The target was a DUF424 domain-containing protein from Archaea, and the binder was an antibody Fv, numbered sequentially along each chain.

Target sequence: MPAPSPKWRRMDHKGFSVRTAAFQGRVLVNICDEELVGKVVEEGKLKVHLSKEFYSGEVVEKGEALRLIRTCSVVNLAGERSVSLAVENEIGTPEAIREIEDVPFLMIYKFSG

Starting heavy and light variable domains: VH: QVQLQQSDAELVKPGASVKISCKASGYNFTNIKQHWVKQKPEQGLEWIGYIKPETDKTKYNEKFKGKATLTADKSSSTAYMQLNSLTSEDSAVYFCKMRAIAYWGQGTTLTVSS VL: DIVMTQSQKFMSTSLGNRVSVTCKASQNVGSHLAWFQQKPGQSPKTLIYSADERKSGVPDRFTGSGSGTDFTLTINNVQSEDLAEYFCQQYNKKPHTFGGGTKLEIK

Backbone model:
């Protein structure tokens, strides 16, 4: 079996799991770092399932994830890469970030007329 | 902008205690772990531990249990690290940082000298 | 504790060259690996997180690669402002641990 060249290249570019939904005439998107899908995080009273049923969807590259963050009315972000993508592009506010077991979460609501 | 502003450098005698502060702004201080790191000149970095201000939950590197005490004041968005029973081995620059990897304070130099 | 090893303590290079700083973990840390730059007299700055994600504002000539136990920070087209010490850190398991650092000199 030939050694995949370059397999380290595949690891250079982890994707984002995205799932969209309609709610009250608006587009809602859940974006989760691909490597977190299937995990459960809990701390104190909080327990969050990053389950395939709610977070699994199409795996997209950073550019498409950012486009969805910019355009969707409600954006739910889970994971360091997803949250950083929004905050470092000045979408959402760092003051809304919450950590559960070292996983940051951010919910962004956009009010548009 | 996320900012972490630490207290000024300290010069203290062996056996004393010191309390270093880290004032946070630009993020949810209450719901984000505040970490502390020690750096000795020309040496490596050592993780001391964290506090989560919401719950006052702490986690310490075993090496620093008994040496460091982490506290937080939610009303002022300020984390504190107290270092006890100081020796010359405690002379270092101490950093606070928001989350494990994100933002660093400017550092507080501690000099323990007789 | 997970030991992080940067086998090269010092490196010297010329402007425009490419250098690679390596970091090896004693246990699998997945992609929970960060790279920091520290210039003399300054606090560390995050360059790379999640092994290969550049933090905003970091020039694209900095790239991270690797997973598991073997990680590399590559600096392409080295600039004079890259004179610094570079540290890796694992944050997969507590206590979080740092590599010993690699000092980059630019001729």
């Amino acid at each position: 079996m030939p050694a995949p060249s370059p397999k380290w290249r595949r690891m250079d570019h982890k994707g984002f799991s995205v799932r969209t939904a309609a709610f009250q005439g608006r587009v809602l998107v859940n974006i989760c770092d691909e490597e977190l899908v299937g995990k459960v995080v809990e701390e104190g009273k909080l327990k969050v399932h990053l389950s395939k049923e709610f977070y699994s969807g199409e795996v997209v590259e950073k550019g498409e994830a950012l486009r969805l963050i910019r355009t969707c009315s409600v954006v739910n972000l889970a994971g360091e890469r997803s949250v950083s993508l929004a905050v470092e592009n000045e979408i959402g506010t760092p003051e809304a970030i919450r950590e559960i077991e070292d996983v940051p979460f951010l919910m962004i609501y956009k009010f548009s007329g | 902008q996320v900012q972490l502003q630490q207290s000024d450098a300290e010069l203290v005698k062996p056996g004393a205690s010191v309390k270093i502060s880290c004032k946070a702004s630009g993020y949810n201080f209450t719901n984000i772990k505040q970490h502390w790191v020690k750096q000795k000149p020309e040496q490596g970095l050592e993780w001391i531990g964290y506090i989560k201000p919401e719950t006052d939950k702490t986690k310490y590197n075993e090496k620093f249990k008994g040496k460091a005490t982490l506290t937080a004041d939610k009303s002022s968005s300020t984390a504190y690290m107290q270092l006890n029973s100081l020796t010359s081995e405690d002379s270092a620059v101490y950093f606070c940082k928001m989350r494990a990897i994100a933002y660093w304070g400017q550092g507080t130099t501690l000099t323990v000298s007789s | 504790d997970i030991v992080m090893t940067q086998s090269q303590k010092f490196m010297s290079t010329s402007l425009g060259n490419r250098v690679s700083v390596t970091c090896k973990a004693s246990q699998n840390v997945g992609s929970h690996l960060a790279w920091f730059q520290q210039k003399p007299g300054q606090s560390p700055k995050t360059l790379i997180y999640s092994a290969d994600e550049r933090k905003s504002g970091v020039p694209d000539r900095f790239t991270g690669s690797g997973s598991g136990t073997d990680f590399t920070l590559t600096i392409n087209n080295v600039q004079s402002e890259d004179l610094a010490e570079y540290f890796c850190q694992q944050y997969n398991k507590k206590p979080h641990t740092f590599g010993g650092g690699t000092k980059l000199e630019i001729k």

Every structure here was modelled, and every verdict on binding was computed from those models; none was measured.

The first mutant carried two light-chain swaps, E53D and N92D. Together they were predicted to be tolerated, with no real change from the starting design, which stayed the baseline. Light Glu53, in CDR-L2, had formed a salt bridge with target Lys62 and lain against target Arg81. Asp53 kept both contacts and added a salt bridge with Arg81. Light Asn92, in CDR-L3, had no steady contact with the target, and neither did Asp92. The likely reason for the flat result is that position 53 kept its negative charge opposite two basic target residues.

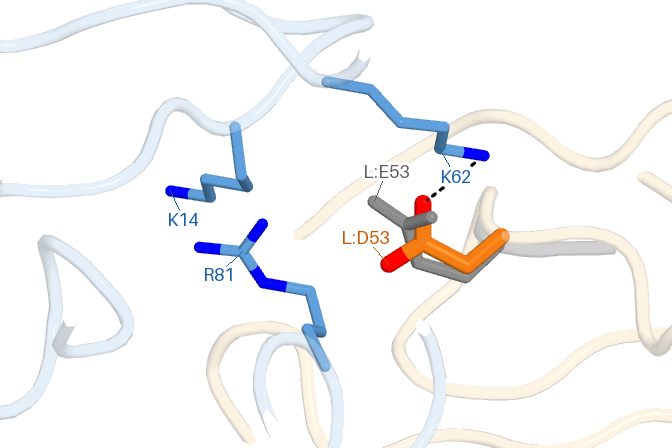
Close-up of light E53D, with the old side chain in gray, the new one in orange and target residues Lys14, Lys62 and Arg81 in blue. Only one of the repeated predictions is pictured each time, with dashes for its possible hydrogen bonds; the text counts only contacts that most of the models share.

The next mutant combined two heavy-chain swaps, N31K in CDR-H1 and I101L in CDR-H3. The pair was strongly favored by the calculation and became the new baseline. Lys31 kept what Asn31 had: contact with target Arg98 and a backbone-to-backbone hydrogen bond with target Glu99. It also brought a positive charge close to that of Arg98, which is not an obvious benefit. Position 101 changed more. Ile101 had rested against target Glu80, whereas Leu101 reached target Val87, Pro94 and Ile97, and light Tyr91 gained contact and a hydrogen bond with Glu80. A plausible reason is that a greasy side chain had exchanged an acidic neighbor for nonpolar ones, though this mutant alone could not divide the credit.

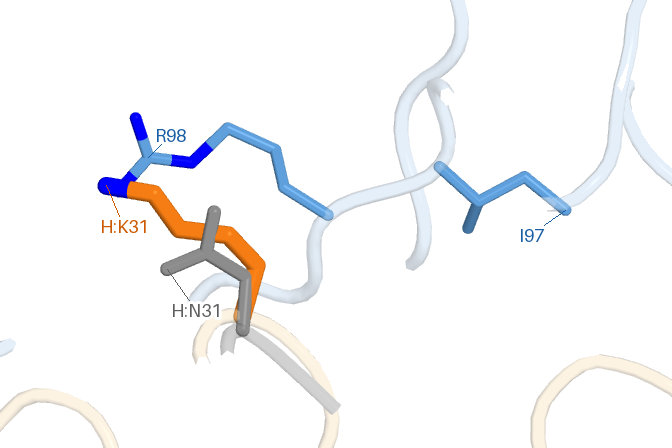
Close-up of heavy N31K, with target residues Ile97 and Arg98 drawn.

Heavy A100V, also in CDR-H3, was made alone. The predicted effect was plainly positive, and Val100 entered the baseline. Ala100 had touched only target Glu99; Val100 touched Glu99, Ile97 and Pro104. The extra bulk probably helped by covering more nonpolar surface. Neighbors shifted too: heavy Arg99 gained a salt bridge with Glu99 and heavy Lys33 settled against the same residue, while heavy Ile32 lost its contact there.

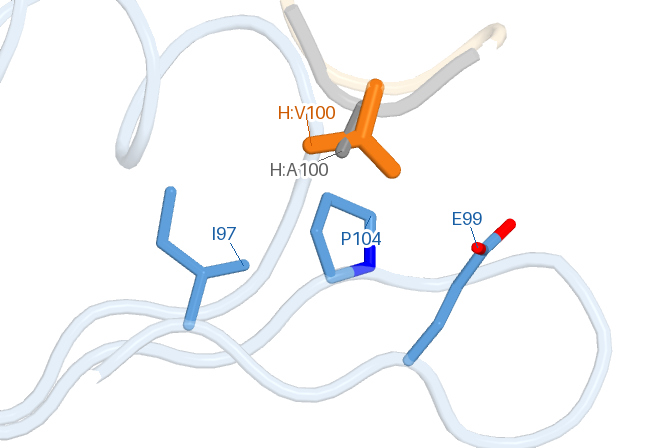
Close-up of heavy A100V, with target residues Ile97, Glu99 and Pro104 drawn.

Light Y91Q replaced an aromatic residue in CDR-L3 with a smaller polar one. The calculation found it neutral, and the baseline kept Tyr91. That tyrosine had lain against target Glu80 and hydrogen-bonded to it; Gln91 made no steady contact with the target at all. Heavy Val100 also lost its contact with Ile97. Since these losses carried no visible predicted cost, the Tyr91 contact appears to have contributed little, although the contacts do not say why.

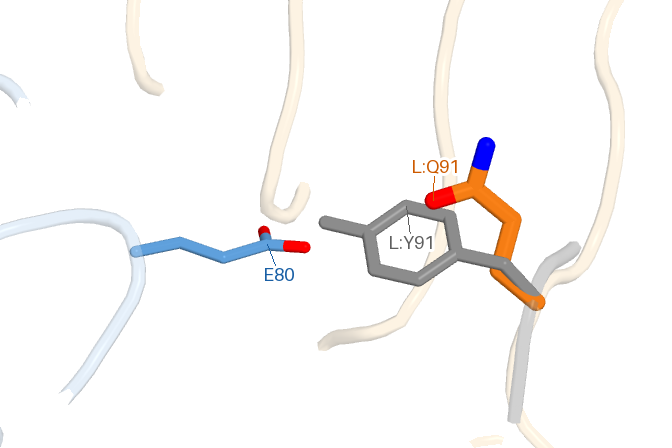
Close-up of light Y91Q, with target residue Glu80 drawn.

Two heavy-chain swaps to larger aromatics followed in one mutant, I32W in CDR-H1 and L101Y in CDR-H3. They were predicted to be severely damaging, and the baseline was unchanged. In it, Ile32 touched target Ile97 and Arg98, while Leu101 sat among Ser84, Val87, Pro94 and Ile97. The mutant's binding arrangement could not be modelled reliably, so there are no new contacts to compare. Excess bulk at two neighboring nonpolar contacts is a reasonable suspicion, but the result cannot be assigned to either swap.

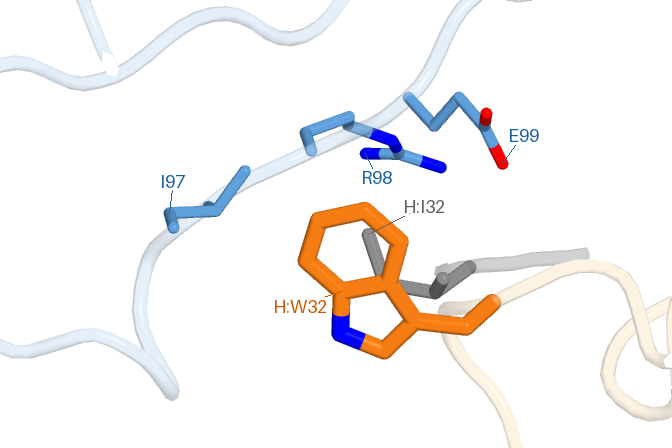
Close-up of heavy I32W, with target residues Ile97, Arg98 and Glu99 drawn.

Heavy K33Y exchanged a charged CDR-H1 side chain for an aromatic one. It was expected neither to help nor to hurt, and Lys33 remained in the baseline. Lys33 had paired with target Asp102 in a salt bridge, and Tyr33 could not. The tyrosine nevertheless kept the backbone hydrogen bond to Glu99, contact with that residue, and a side-chain hydrogen bond to the backbone of Glu101. Those surviving contacts may be why the lost charge pair made no clear difference.

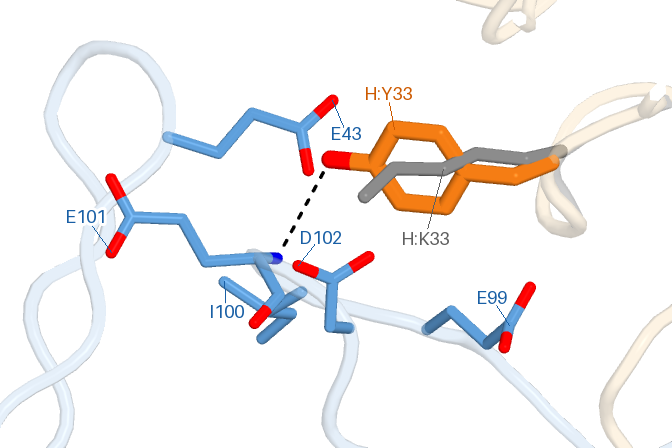
Close-up of heavy K33Y, with target residues Glu43, Glu99, Ile100, Glu101 and Asp102 drawn.

Heavy L101I tested the CDR-H3 position on its own, exchanging one nonpolar side chain for another of the same size but different shape. The calculation strongly disfavored it, and Leu101 stayed. Leu101 had touched target Ser84, Val87, Pro94 and Ile97; Ile101 was back against Glu80, as in the starting design. Heavy Lys33 also lost its contacts with the side chains of Glu99 and Glu101. This mutant isolates the position: within this baseline, leucine itself mattered, probably because its shape let it reach the nonpolar patch that isoleucine missed.

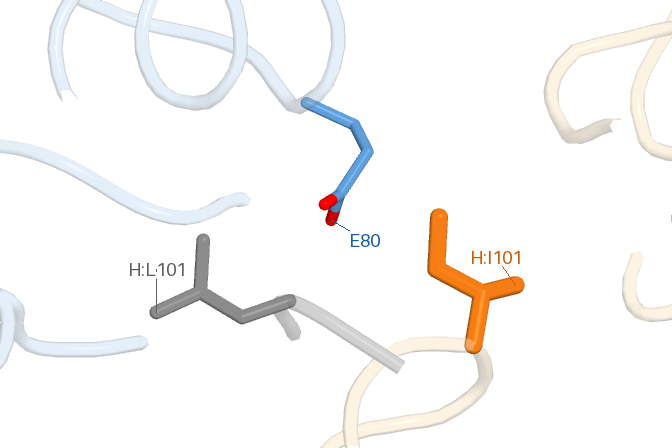
Close-up of heavy L101I, with the old binder laid onto the new pose and target residue Glu80 drawn.

Two positively charged heavy-chain residues were then replaced together, by K52F in CDR-H2 and R99I in CDR-H3. The pair was predicted to be advantageous, by a plain margin, and both swaps were carried forward. On paper much was given up. Lys52 had formed a salt bridge with target Glu43 and a hydrogen bond to the backbone of Glu99, and Arg99 had paired with Glu80 and Glu99. Phe52 still lay against Glu43, while Ile99 had no steady contact with the target. Heavy Lys33, however, now formed a salt bridge with Glu43, in place of its earlier one with Asp102, so that acidic residue was not left unpaired. Removing Lys52 also took a positive charge away from Arg98, which may have helped, but the gain cannot be split between the two swaps.

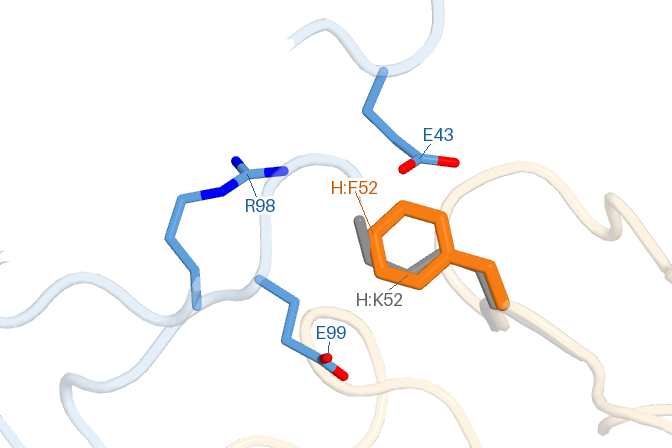
Close-up of heavy K52F, with target residues Glu43, Arg98 and Glu99 drawn.

In the updated baseline, heavy L101I was tried again, this time with light K94T in CDR-L3. The combination was predicted to be severely damaging and was not kept. Leu101 had touched target Val87 and Ile97, and Ile101 held only Ile97. Light Lys94 had formed a salt bridge with Asp102, which uncharged Thr94 could not replace. Because L101I had already been strongly disfavored alone, it probably explains much of the drop; any share due to K94T is unknown.

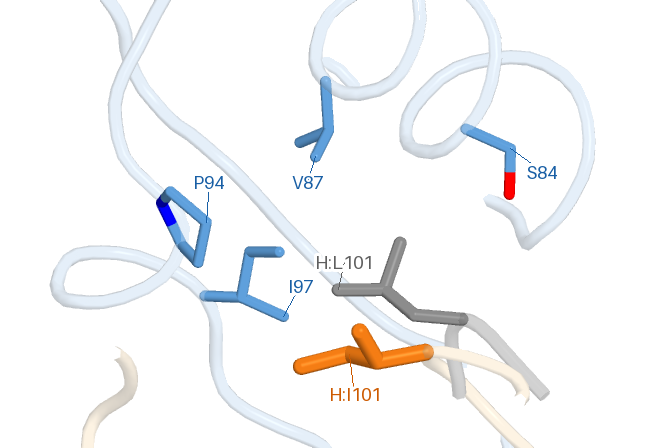
Close-up of heavy L101I, with target residues Ser84, Val87, Pro94 and Ile97 drawn.

Heavy K31R kept the positive charge in CDR-H1 but changed the group that carries it. The predicted effect was nil, and Lys31 stayed. Arg31 reproduced every listed contact: it lay against target Arg98, with the like charges still close, and kept the backbone-to-backbone hydrogen bond with Glu99. With charge and contacts both preserved, a neutral result is unsurprising.

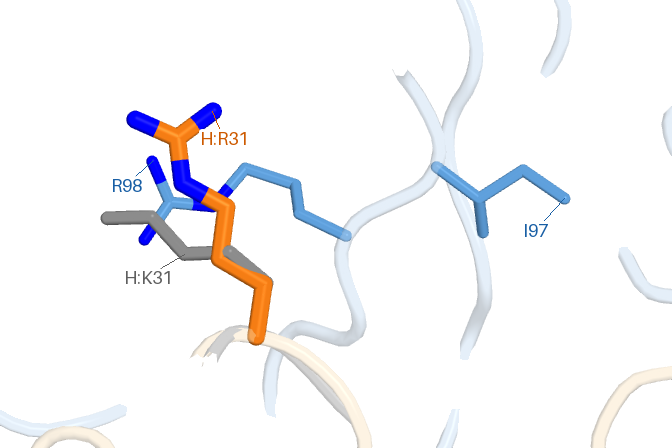
Close-up of heavy K31R, with target residues Ile97 and Arg98 drawn.

The next mutant paired heavy N28Y, in CDR-H1, with light S50Q, in CDR-L2. The calculation strongly disfavored the pair, and neither swap was retained. Tyr28 still touched target Glu95, as Asn28 had. Light Ser50 had made a backbone hydrogen bond to Lys14 and touched Arg81; Gln50 lost the first, kept the second, and gained contact and a hydrogen bond with Glu80. Heavy Ile32, meanwhile, lost its contacts with Arg98 and Glu99. These changes do not account for so large a drop, and the two swaps were not separated.

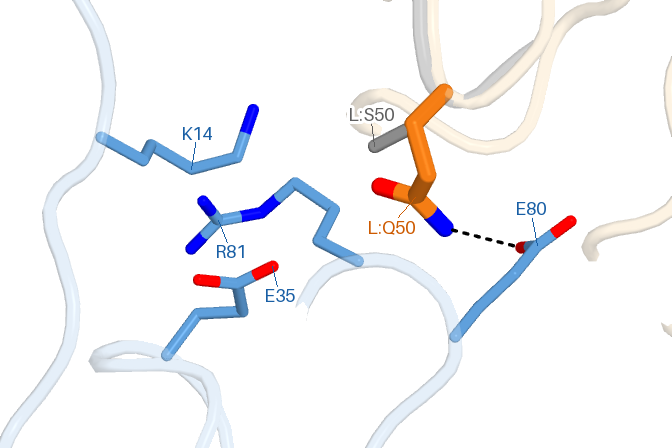
Close-up of light S50Q, with target residues Lys14, Glu35, Glu80 and Arg81 drawn.

Heavy K33R and light Y49I, the latter a framework position, were made together. The pair was predicted to be tolerated, and the baseline did not move. Arg33 kept the salt bridge with target Glu43 and both hydrogen bonds of Lys33, and added a salt bridge with Glu99. Light Tyr49 had lain across Glu80, Arg81 and Ser84, of which Ile49 only grazed Glu80 and Ser84. The richer contacts of Arg33 may have offset that loss, but a mutant with both swaps cannot show it.

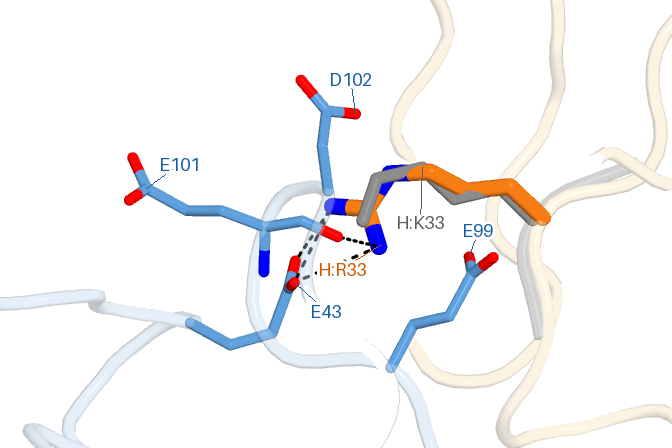
Close-up of heavy K33R, with target residues Glu43, Glu99, Glu101 and Asp102 drawn.

Heavy L101R placed a charged side chain in CDR-H3, alongside light D52E in CDR-L2. Together they were expected to hurt, plainly though not drastically, and the baseline stood. Arg101 still touched target Val87 but lost Ile97. Light Asp52 had formed a salt bridge with Lys14, and Glu52 made no steady contact despite having the same charge. A charged group is a poor match for the nonpolar patch beneath position 101, which probably contributed, yet the lost Lys14 pair may have mattered as well.

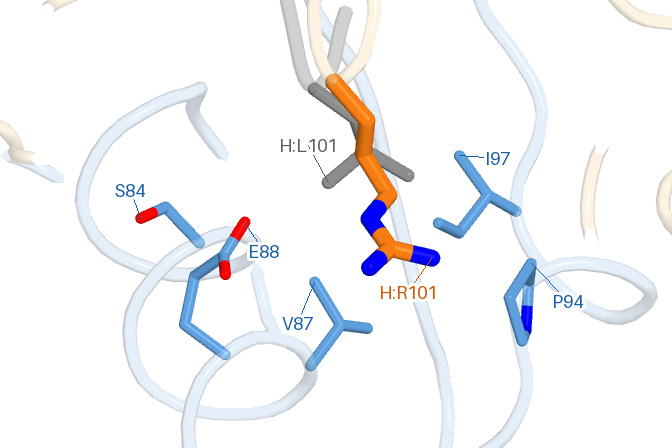
Close-up of heavy L101R, with target residues Ser84, Val87, Glu88, Pro94 and Ile97 drawn.

Heavy L101V shortened the same CDR-H3 side chain, and light S56L enlarged one in CDR-L2. The predicted effect of the two was plainly negative, so Leu101 and Ser56 remained. Val101 lost target Val87 and made only slight contact with Ile97. Leu56 stayed against Glu88 and gained a backbone hydrogen bond to it. The likeliest weakness is the valine, too short to fill the space leucine had occupied, though S56L was not tested apart from it.

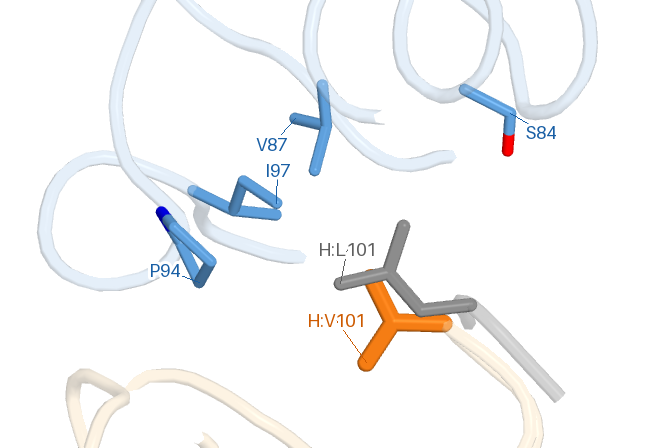
Close-up of heavy L101V, with target residues Ser84, Val87, Pro94 and Ile97 drawn.

Heavy Y27D in CDR-H1 and heavy V100P in CDR-H3 came as a pair. Both were absent from the next baseline, because the calculation plainly disfavored the combination. Tyr27 had covered target Pro94; Asp27 left it and came only lightly against Glu95, another acidic residue. Pro100 kept Glu99 and Pro104 but lost Ile97. New contacts from heavy Gln1, Val2 and Asn28 around Pro94 and Glu95 did not rescue the prediction. Lost nonpolar contact at both positions is a fair explanation, with the shares unresolved.

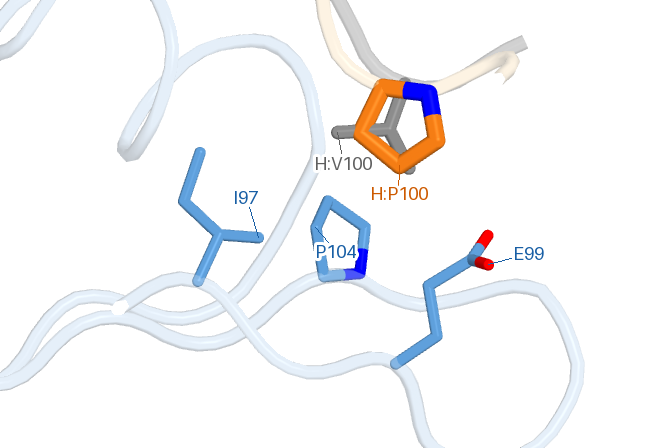
Close-up of heavy V100P, with target residues Ile97, Glu99 and Pro104 drawn.

Heavy K33H and light Y91H put a histidine in each chain. The mutant was predicted to perform about as well as the baseline, which was kept. His33 exchanged the salt bridge with target Glu43 for a hydrogen bond, gained another with Glu99, and kept the hydrogen bonds involving the backbones of Glu99 and Glu101. His91 held its hydrogen bond to Glu80 but not the broader contact. The salt bridge between light Lys94 and Asp102 disappeared, while light Lys55 gained one with Glu88. Polar contacts were largely exchanged rather than removed, which fits a neutral result.

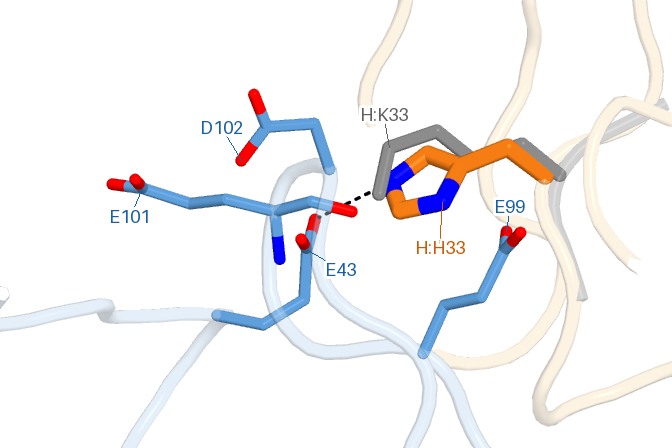
Close-up of heavy K33H, with target residues Glu43, Glu99, Glu101 and Asp102 drawn.

The best design overall was therefore the baseline set by K52F and R99I, which also carried N31K, I101L and A100V, all in the heavy chain. It was predicted to be far better than the start.

Final heavy and light variable domains: VH: QVQLQQSDAELVKPGASVKISCKASGYNFTKIKQHWVKQKPEQGLEWIGYIFPETDKTKYNEKFKGKATLTADKSSSTAYMQLNSLTSEDSAVYFCKMIVLAYWGQGTTLTVSS VL: DIVMTQSQKFMSTSLGNRVSVTCKASQNVGSHLAWFQQKPGQSPKTLIYSADERKSGVPDRFTGSGSGTDFTLTINNVQSEDLAEYFCQQYNKKPHTFGGGTKLEIK

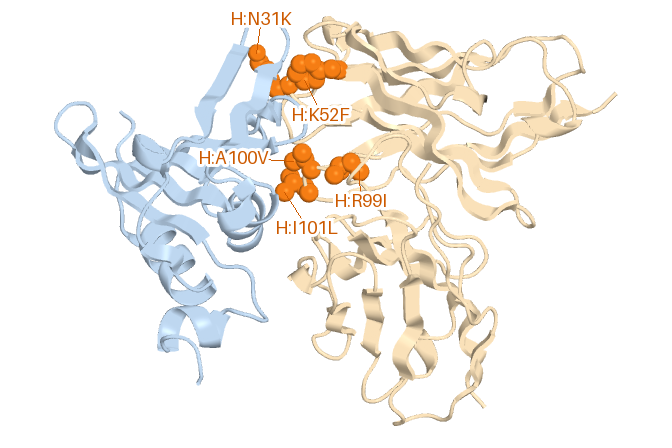
The whole final complex, with the target in pale blue, the binder in pale orange and the side chains that differ from the start as orange spheres.

Taken together, the predictions favor a binder that sets a nonpolar CDR-H3 tip against target Val87, Pro94 and Ile97. Heavy position 101 carries the clearest lesson: leucine was favored, isoleucine was strongly disfavored even alone, and valine, arginine and tyrosine appeared only in mutants that lost ground. Next to it, position 100 wants a side chain larger than alanine, and valine served well; proline fared poorly, but only alongside Y27D. Around this core the target is rich in acidic residues. Heavy position 33, facing Glu43 and Glu99, accepted lysine or tyrosine, and arginine or histidine in paired mutants, so a polar group able to hydrogen-bond seems sufficient. Lysine and arginine were equivalent at heavy 31. Phenylalanine at heavy 52 and isoleucine at heavy 99 were favored as a pair, a reminder that more salt bridges need not mean a better prediction. On the light chain, an acidic residue at position 53 suits Lys62 and Arg81, while position 91 is permissive. The predictions advise against altering leucine 101, and advise caution with N28Y plus S50Q and with bulky aromatics at heavy 32 and 101, whose individual effects remain unresolved.